# Side-chain changes at a nanobody interface with a Paenibacillus phage protein

The target, a phage protein from Paenibacillus: MSIDGIEELSNSRLNEIKENVRNLENNRSVSFDEMFNSYFMTRFTNFESIDEFFDRSGFNADTEEDFEAIHREELDAYVAKQTKFDSWEEMVGKATEEYIFKLLGF

The starting binder, a 120-residue nanobody: QVQLQESGGGLVQAGGSLRLSCAASGSNFVIILMGWYRQAPGKQRELLASIIIGDLLIYADSVKDRFTISRDNAKNTVYLQINSLKPEDTAVYYCNSLVQSFGLRRESYWGQGTQVTVSS

The two are predicted to dock like this:
């Protein structure tokens, strides 16, 4: 989903958005549960939560290091089988877009 | 790892225009935003414009009438068109990107900058 032309908002609203963008630049991490919330998961996948997604996969994703060790081709195949996406990259991209829009107040 | 490469700077007469480019390279990330900043000697770095995932555009009030940010999705490249240049626009222009790793860490990257010098 793409949003165009929001520069026409009130100065107060635009300044709030600019501050929220600046806060994103504080390089804050986000948990899988926060990014892939229930609303996202039920719309795009066969699961109700990202925990269920990983539990059913057999992958170990308990830590960031564990996740990074997952063989990407195997993760992408699982995503393609169990979700509306063709790859983890596509899934992350859509979830990120929705999450960021929510943070910015849309 | 993500790398940003700016280009398009140079010397230009007042009233002129330049198009700055910033190309992002690397793997295993999603770009949340790409933006342009500038820094003149002795001054704080200031945000000029950003393009955010989903093509949301943000401009600083000081430049919204003269500068335009755009994106080439096929090349992972962002442009800043800077028109009606004034001597006070003289600065180093920096590209910045905030990315989301596949493991959901946010990381910020900066280019090395491109000099814009506007003569009267």
């Amino acid at each position: 989903m793409s949003i165009d032309g929001i520069e026409e908002l009130s100065n107060s609203r635009l300044n709030e958005i600019k501050e929220n963008v600046r806060n994103l630049e504080n390089n804050r991490s986000v948990s899988f549960d926060e990014m892939f919330n229930s609303y996202f998961m039920t719309r795009f996948t066969n699961f109700e939560s990202i925990d269920e997604f990983f539990d059913r996969s057999g992958f170990n994703a308990d830590t960031e290091e564990d996740f990074e060790a997952i063989h990407r081709e195997e993760l992408d195949a699982y995503v393609a089988k169990q979700t509306k996406f063709d790859s983890w990259e596509e899934m992350v991209g859509k979830a990120t877009e929705e999450y960021i829009f929510k943070l910015l107040g849309f | 790892q993500v790398q940003l490469q700016e280009s398009g700077g140079g010397l230009v007469q007042a009233g002129g225009s330049l198009r700055l480019s910033c190309a992002a390279s690397g793997s295993n990330f999603v770009i949340i935003l790409m933006g342009w900043y500038r820094q003149a000697p002795g001054k704080q770095r200031e945000l000029l414009a950003s393009i955010i995932i989903g093509d949301l555009l943000i401009y600083a009030d000081s430049v919204k009438d003269r500068f335009t940010i755009s994106r080439d999705n096929a090349k992972n490249t962002v442009y800043l068109q800077i028109n009606s240049l004034k001597p006070e626009d003289t600065a180093v222009y920096y590209c910045n990107s905030l990315v989301q790793s596949f493991g959901l860490r946010r990381e910020s990257y900066w280019g090395q900058g491109t000099q814009v010098t506007v003569s009267s």

The site is largely helical, combining hydrophobic target residues such as L24, F32, M35 and I100 with the acidic E25, E64, E89 and E97. Initially, CDR1 and CDR2 lie mainly along the target's C-terminal helix, while CDR3 reaches the loop around target V30. Numbering is sequential along each chain, and residues belong to the binder unless assigned to the target.

All structures and binding outcomes here are computed, and none has been tested experimentally. Each round alters the reference, meaning the best design so far.

## 1. D55->Y + S101->I

D55->Y + S101->I brings a predicted loss of affinity. In CDR2, Y55 rests against target F101, whereas the aspartate grazed target S2 and I3. Position 101 in CDR3 has no steady partner either way. I53, L104 and R105 each lose some packing, which may outweigh the gains.

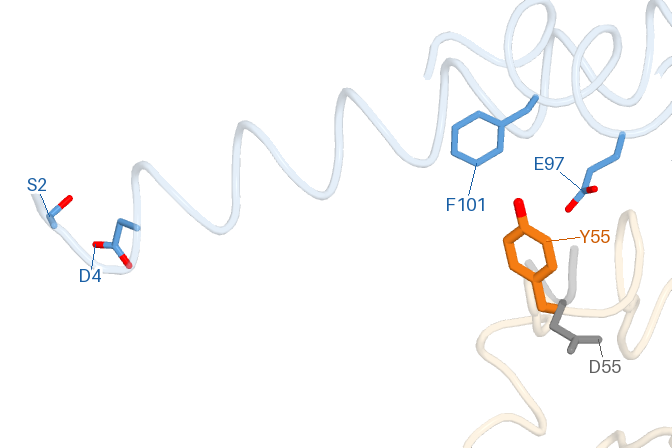
D55->Y beside target S2, D4, E97 and F101, with the old side chain gray, the new orange and the target's residues blue. Only one of the repeated predictions is pictured each time, with dashes for its possible hydrogen bonds; only those that persist from model to model count as bonds in the text.

## 2. L33->T + G103->T

Computationally, L33->T + G103->T binds better than the reference and is carried forward. Position 33 in CDR1 still only brushes target V21. In CDR3, T103 turns glycine's marginal contact into packing against target E64, F67 and E68, with a hydrogen bond to that E64. This plausibly explains the gain, although neither change is tested alone.

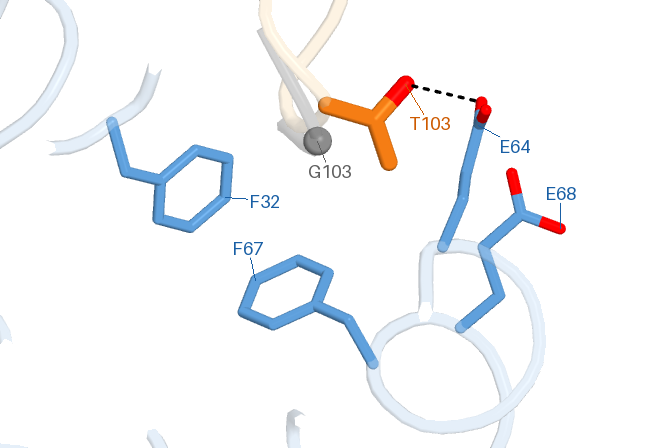
G103->T beside target F32, E64, F67 and E68.

## 3. I58->N + Q100->I

When I58->N + Q100->I is introduced, the modeled complex is tighter, and both changes are kept. N58 in CDR2 meets target I3 and V21, where isoleucine skimmed target I17 and K18. Nearby, D55 and L57 gain backbone hydrogen bonds to target M1. These may offset CDR3's lost hydrogen bonds, including that from Q100 to target T96.

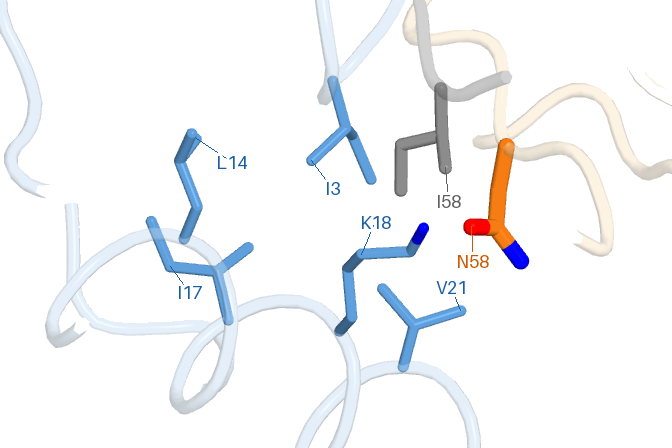
I58->N beside target I3, I17, K18 and V21.

## 4. I53->R + L104->F

The I53->R + L104->F variant is predicted to bind far less tightly than the reference. In CDR2, R53 gives up isoleucine's hold on target T96, E97 and I100. In CDR3, F104 leaves leucine's partners, target F32, M35 and F36, for target V30. Both patches thus lose nonpolar packing, a likely source of the penalty.

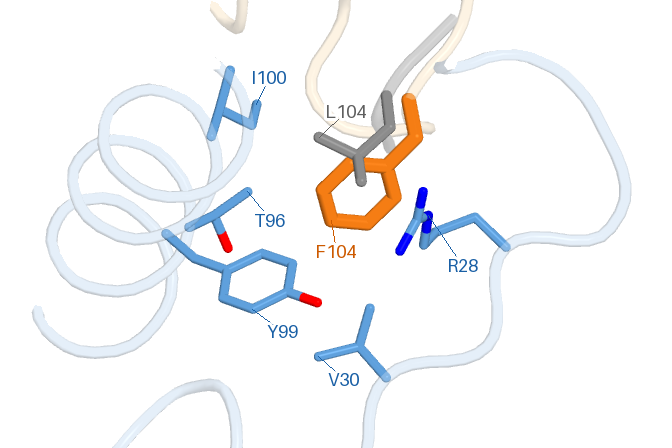
L104->F near target R28, V30 and Y99, with the old binder laid onto the new pose.

## 5. F29->H + L104->F

F29->H + L104->F points to a large loss of predicted affinity. Position 29 in CDR1 stays at the fringe of target E89, and F104 retains target F32, M35 and F36. However, F102 loses its backbone hydrogen bond to target W88, suggesting that the larger ring at 104 may distort CDR3.

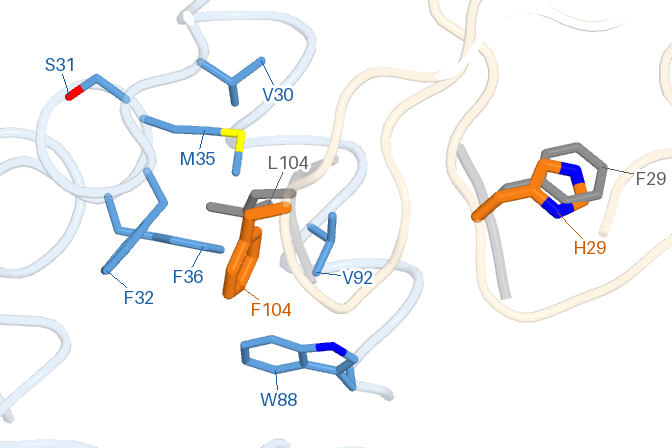
F29->H + L104->F with target F32, M35, F36 and W88.

## 6. I52->F + D55->W + F102->M

In the calculations, I52->F + D55->W + F102->M compares very unfavorably with the reference. F52 reaches beyond target V21 to target L24, I100 and L104. W55 trades a backbone bond to target M1 for contact with target I6, F101 and F106, while M102 retains target W88 and E89. The added CDR2 bulk may displace neighbors, since I53 loses target T96 and E97, and L56 loses target F106.

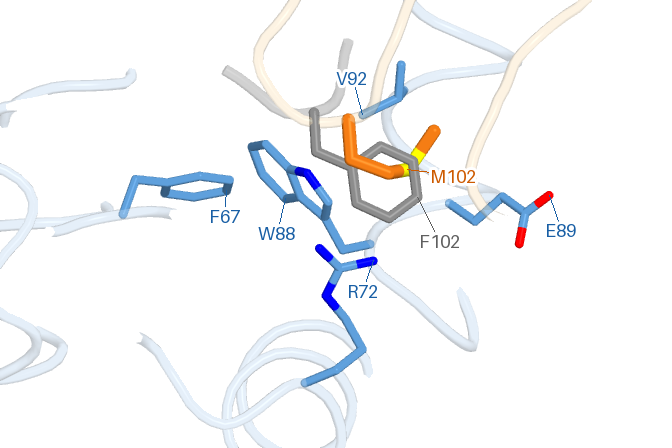
F102->M beside target R72, W88, E89 and V92.

## 7. G54->T + L57->E

With G54->T + L57->E, the modeled complex is about as tight as before, and the reference stands. T54 leans on target F101, which glycine scarcely reached. E57 loses packing with target S2 but preserves the hydrogen bonds to target M1 and I3. These use main-chain atoms, which may explain the tolerance of a charge.

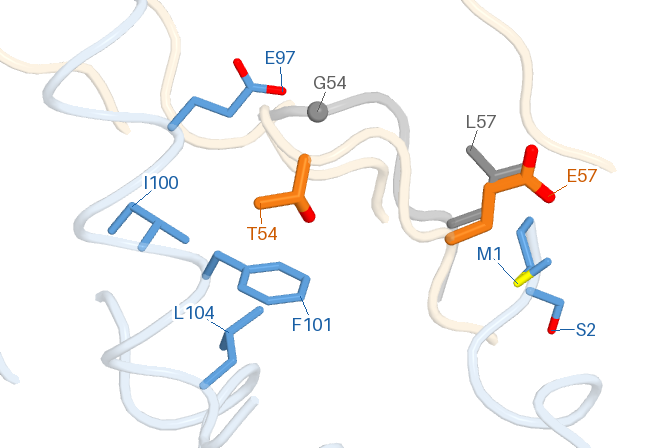
G54->T + L57->E with target M1, S2 and F101.

## 8. T33->I + L57->N

The T33->I + L57->N variant is expected to bind less tightly than the reference. N57 keeps leucine's contacts with the target's N-terminus. I33 presses against target L24, which threonine only approached, while L98 loses that same partner. The two side chains may compete for one hydrophobic surface.

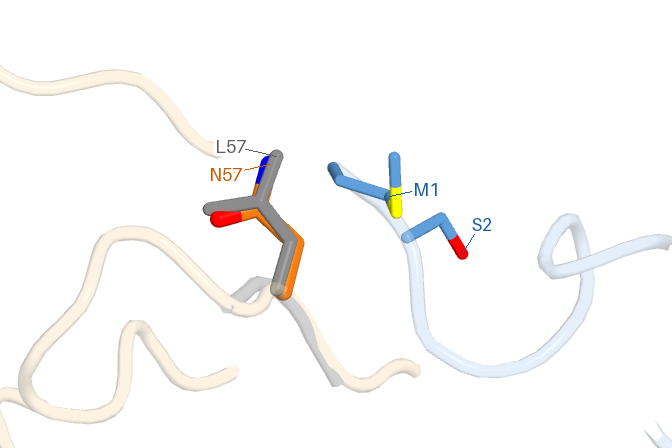
L57->N beside target M1 and S2.

## 9. G54->K + L56->V

G54->K + L56->V registers as a predicted affinity loss. K54 adds a salt bridge to target E97, which glycine cannot make. The shorter V56 loosens leucine's contacts with target I3 and F106, and N58 loses target V21. An ion pair must pay to shed water and may not repay the lost packing.

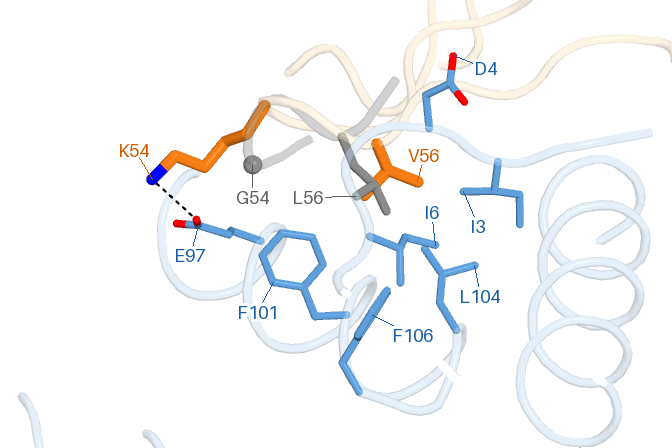
G54->K + L56->V with target I3, E97, F101 and F106.

## 10. I52->Y + L57->H

Computationally, I52->Y + L57->H binds much worse than the reference. Y52 keeps target V21, adds target L24 and donates or accepts a hydrogen bond at target E25. However, positions 55 and 57 lose their backbone bonds to the target's N-terminus. As in round 6, an aromatic residue at 52 accompanies losses elsewhere in CDR2, consistent with crowding.

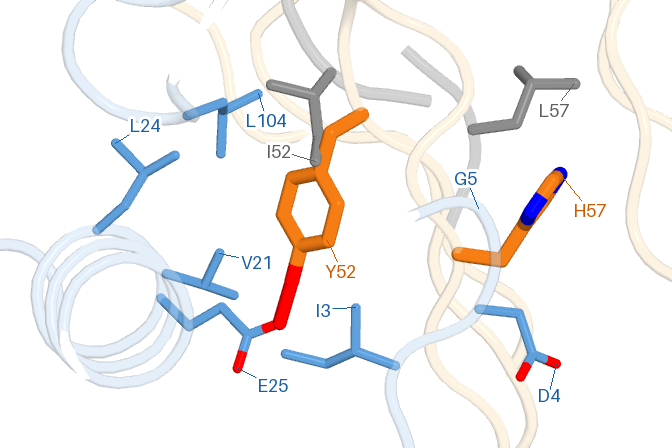
I52->Y + L57->H with target I3, V21, L24 and E25.

## 11. I53->K + L104->F

When I53->K + L104->F is introduced, the predicted complex is far weaker. The original residues engage the target's C-terminal helix and its F32, M35 and F36 cluster, respectively. The variant cannot be placed reliably, so no new contacts are available to explain the result.

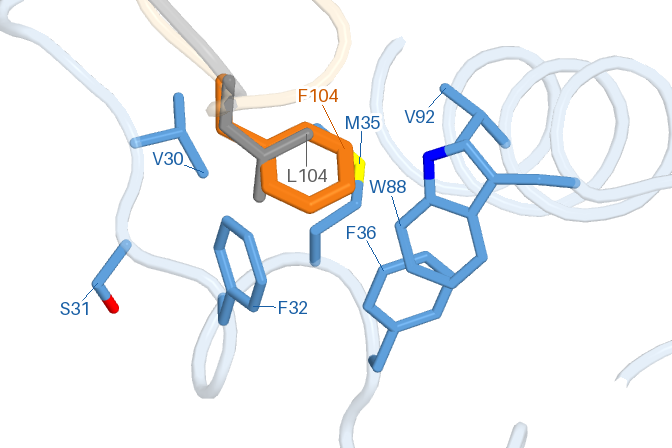
L104->F with target F32, M35 and F36.

## 12. I32->V + D55->G + R106->F

The I32->V + D55->G + R106->F variant is predicted to bind more tightly and becomes the reference. V32 in CDR1 retains target I100, while G55 releases target M1. In CDR3, F106 replaces arginine's hydrogen bonds to target L24 and N27 with packing against target L24, R28 and V30, plus a backbone bond to that R28.

The pose shifts, and L104 regains the backbone bond to target V30 lost in round 3. A ring plausibly suits this partly nonpolar surface, but the three contributions cannot be separated.

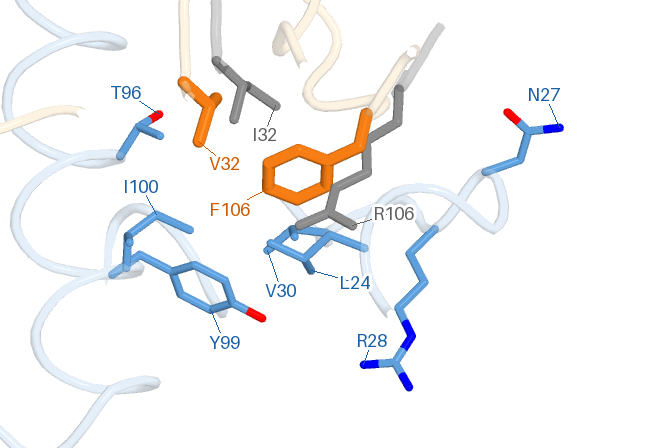
I32->V + R106->F with target L24, R28, V30 and I100.

## 13. G54->R + L104->D

G54->R + L104->D carries a large predicted affinity loss. No dependable binding geometry emerges. In the reference, G54 hardly meets the target, whereas L104 nestles among target V30, F32, M35, F36 and V92. Burying a carboxylate there would probably be costly, although R54 may also contribute.

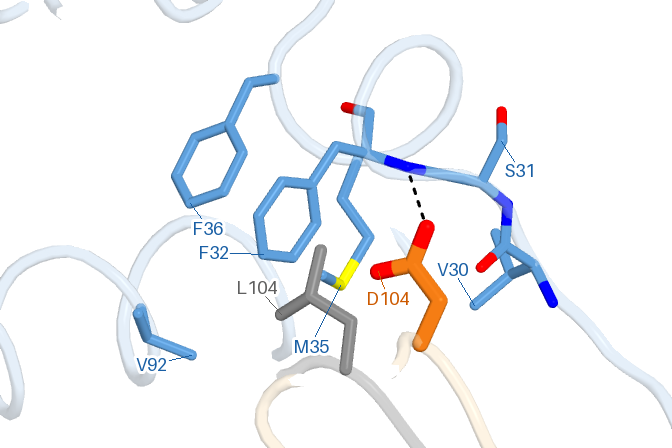
L104->D with target V30, F32, M35, F36 and V92.

## 14. I53->W + I100->T

In the models, I53->W + I100->T binds far less favorably than the reference. W53 loses target T96, E97 and I100 without finding another steady partner, and the smaller T100 only grazes target T96. Tryptophan may be too large for the helical surface that accommodates isoleucine.

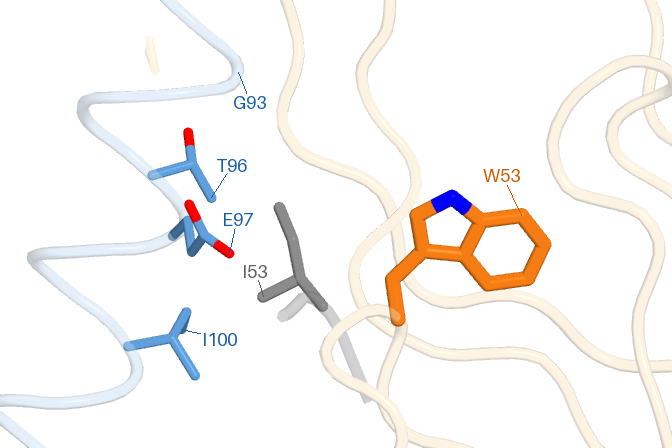
I53->W beside target G93, T96, E97 and I100.

## 15. L56->I + I100->L + T103->Y

With L56->I + I100->L + T103->Y, the computed complex is weaker. Both aliphatic changes keep their partners. Y103 contacts target F32, T63, E64 and F67 but lacks threonine's hydrogen bond. Neighboring L104 loses target F36 and V92, so the ring may prevent it from seating fully.

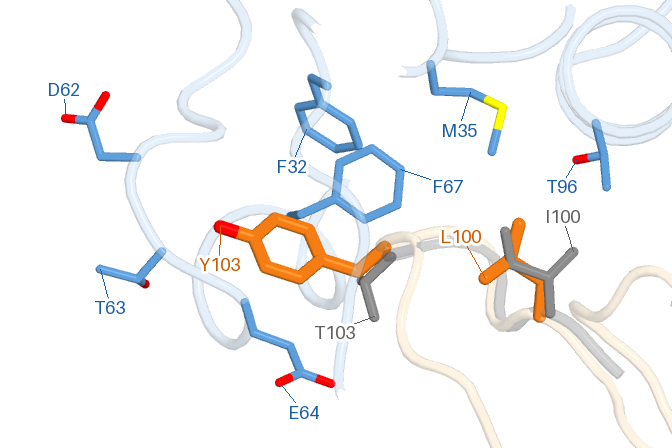
I100->L + T103->Y with target F32, E64, F67 and T96.

## 16. N28->R + F102->R

The N28->R + F102->R variant is predicted to bind about as tightly as the reference, which is retained. In CDR1, R28 replaces a marginal contact with salt bridges to target D76 and E89. R102 loses phenylalanine's packing against target W88 but keeps the backbone bond, and also pairs with target E89. Both arginines approach target R72, whose repulsion may cancel the gains.

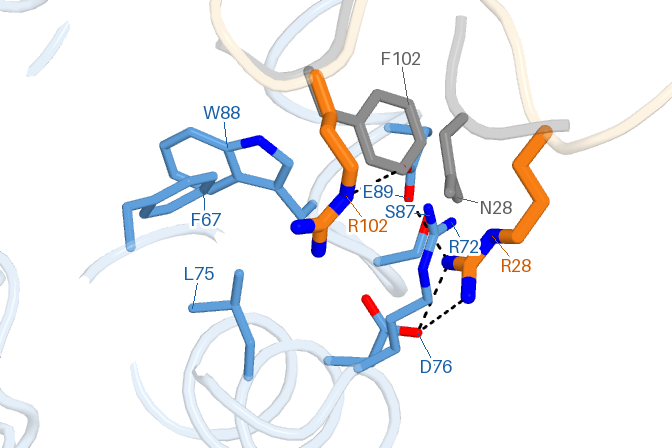
N28->R + F102->R with target R72, D76, W88 and E89.

## The final design and the target's preferences

The best design comes from round 12 and carries I32->V + L33->T + D55->G + I58->N + Q100->I + G103->T + R106->F. It is predicted to bind far better than the start, with a confidently modeled interface.

Final sequence: QVQLQESGGGLVQAGGSLRLSCAASGSNFVIVTMGWYRQAPGKQRELLASIIIGGLLNYADSVKDRFTISRDNAKNTVYLQINSLKPEDTAVYYCNSLVISFTLRFESYWGQGTQVTVSS

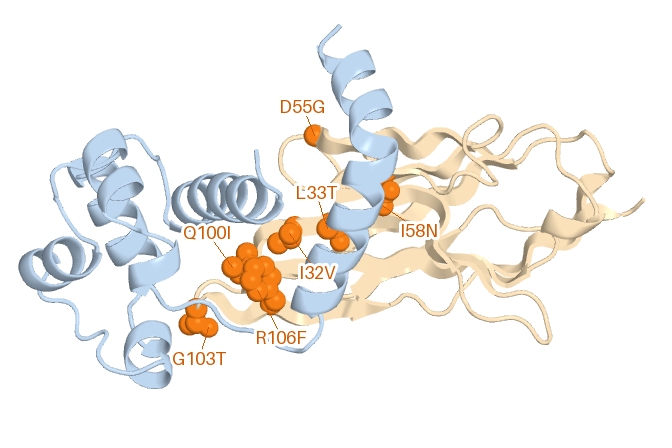
The final complex, with the target pale blue, the binder pale orange and side chains that differ from the start as orange spheres.

Because every change is tested alongside others, positional preferences remain inferences. In CDR3, the predictions favor leucine at 104 within the target's F32, M35 and F36 cluster, a small hydrogen-bonding residue at 103 facing target E64, and an aromatic ring at 106. L98 packing, the backbone bond from 102 and the R105 salt bridge support this arrangement. Along the target's C-terminal region, they favor aliphatic residues at binder positions 30, 32, 53 and 56.

The predictions disfavor variants with phenylalanine or aspartate at 104, basic or very large residues at 53, and aromatic rings at 52 or 103. On this target, they generally do not reward extra bulk that costs neighboring residues their fit.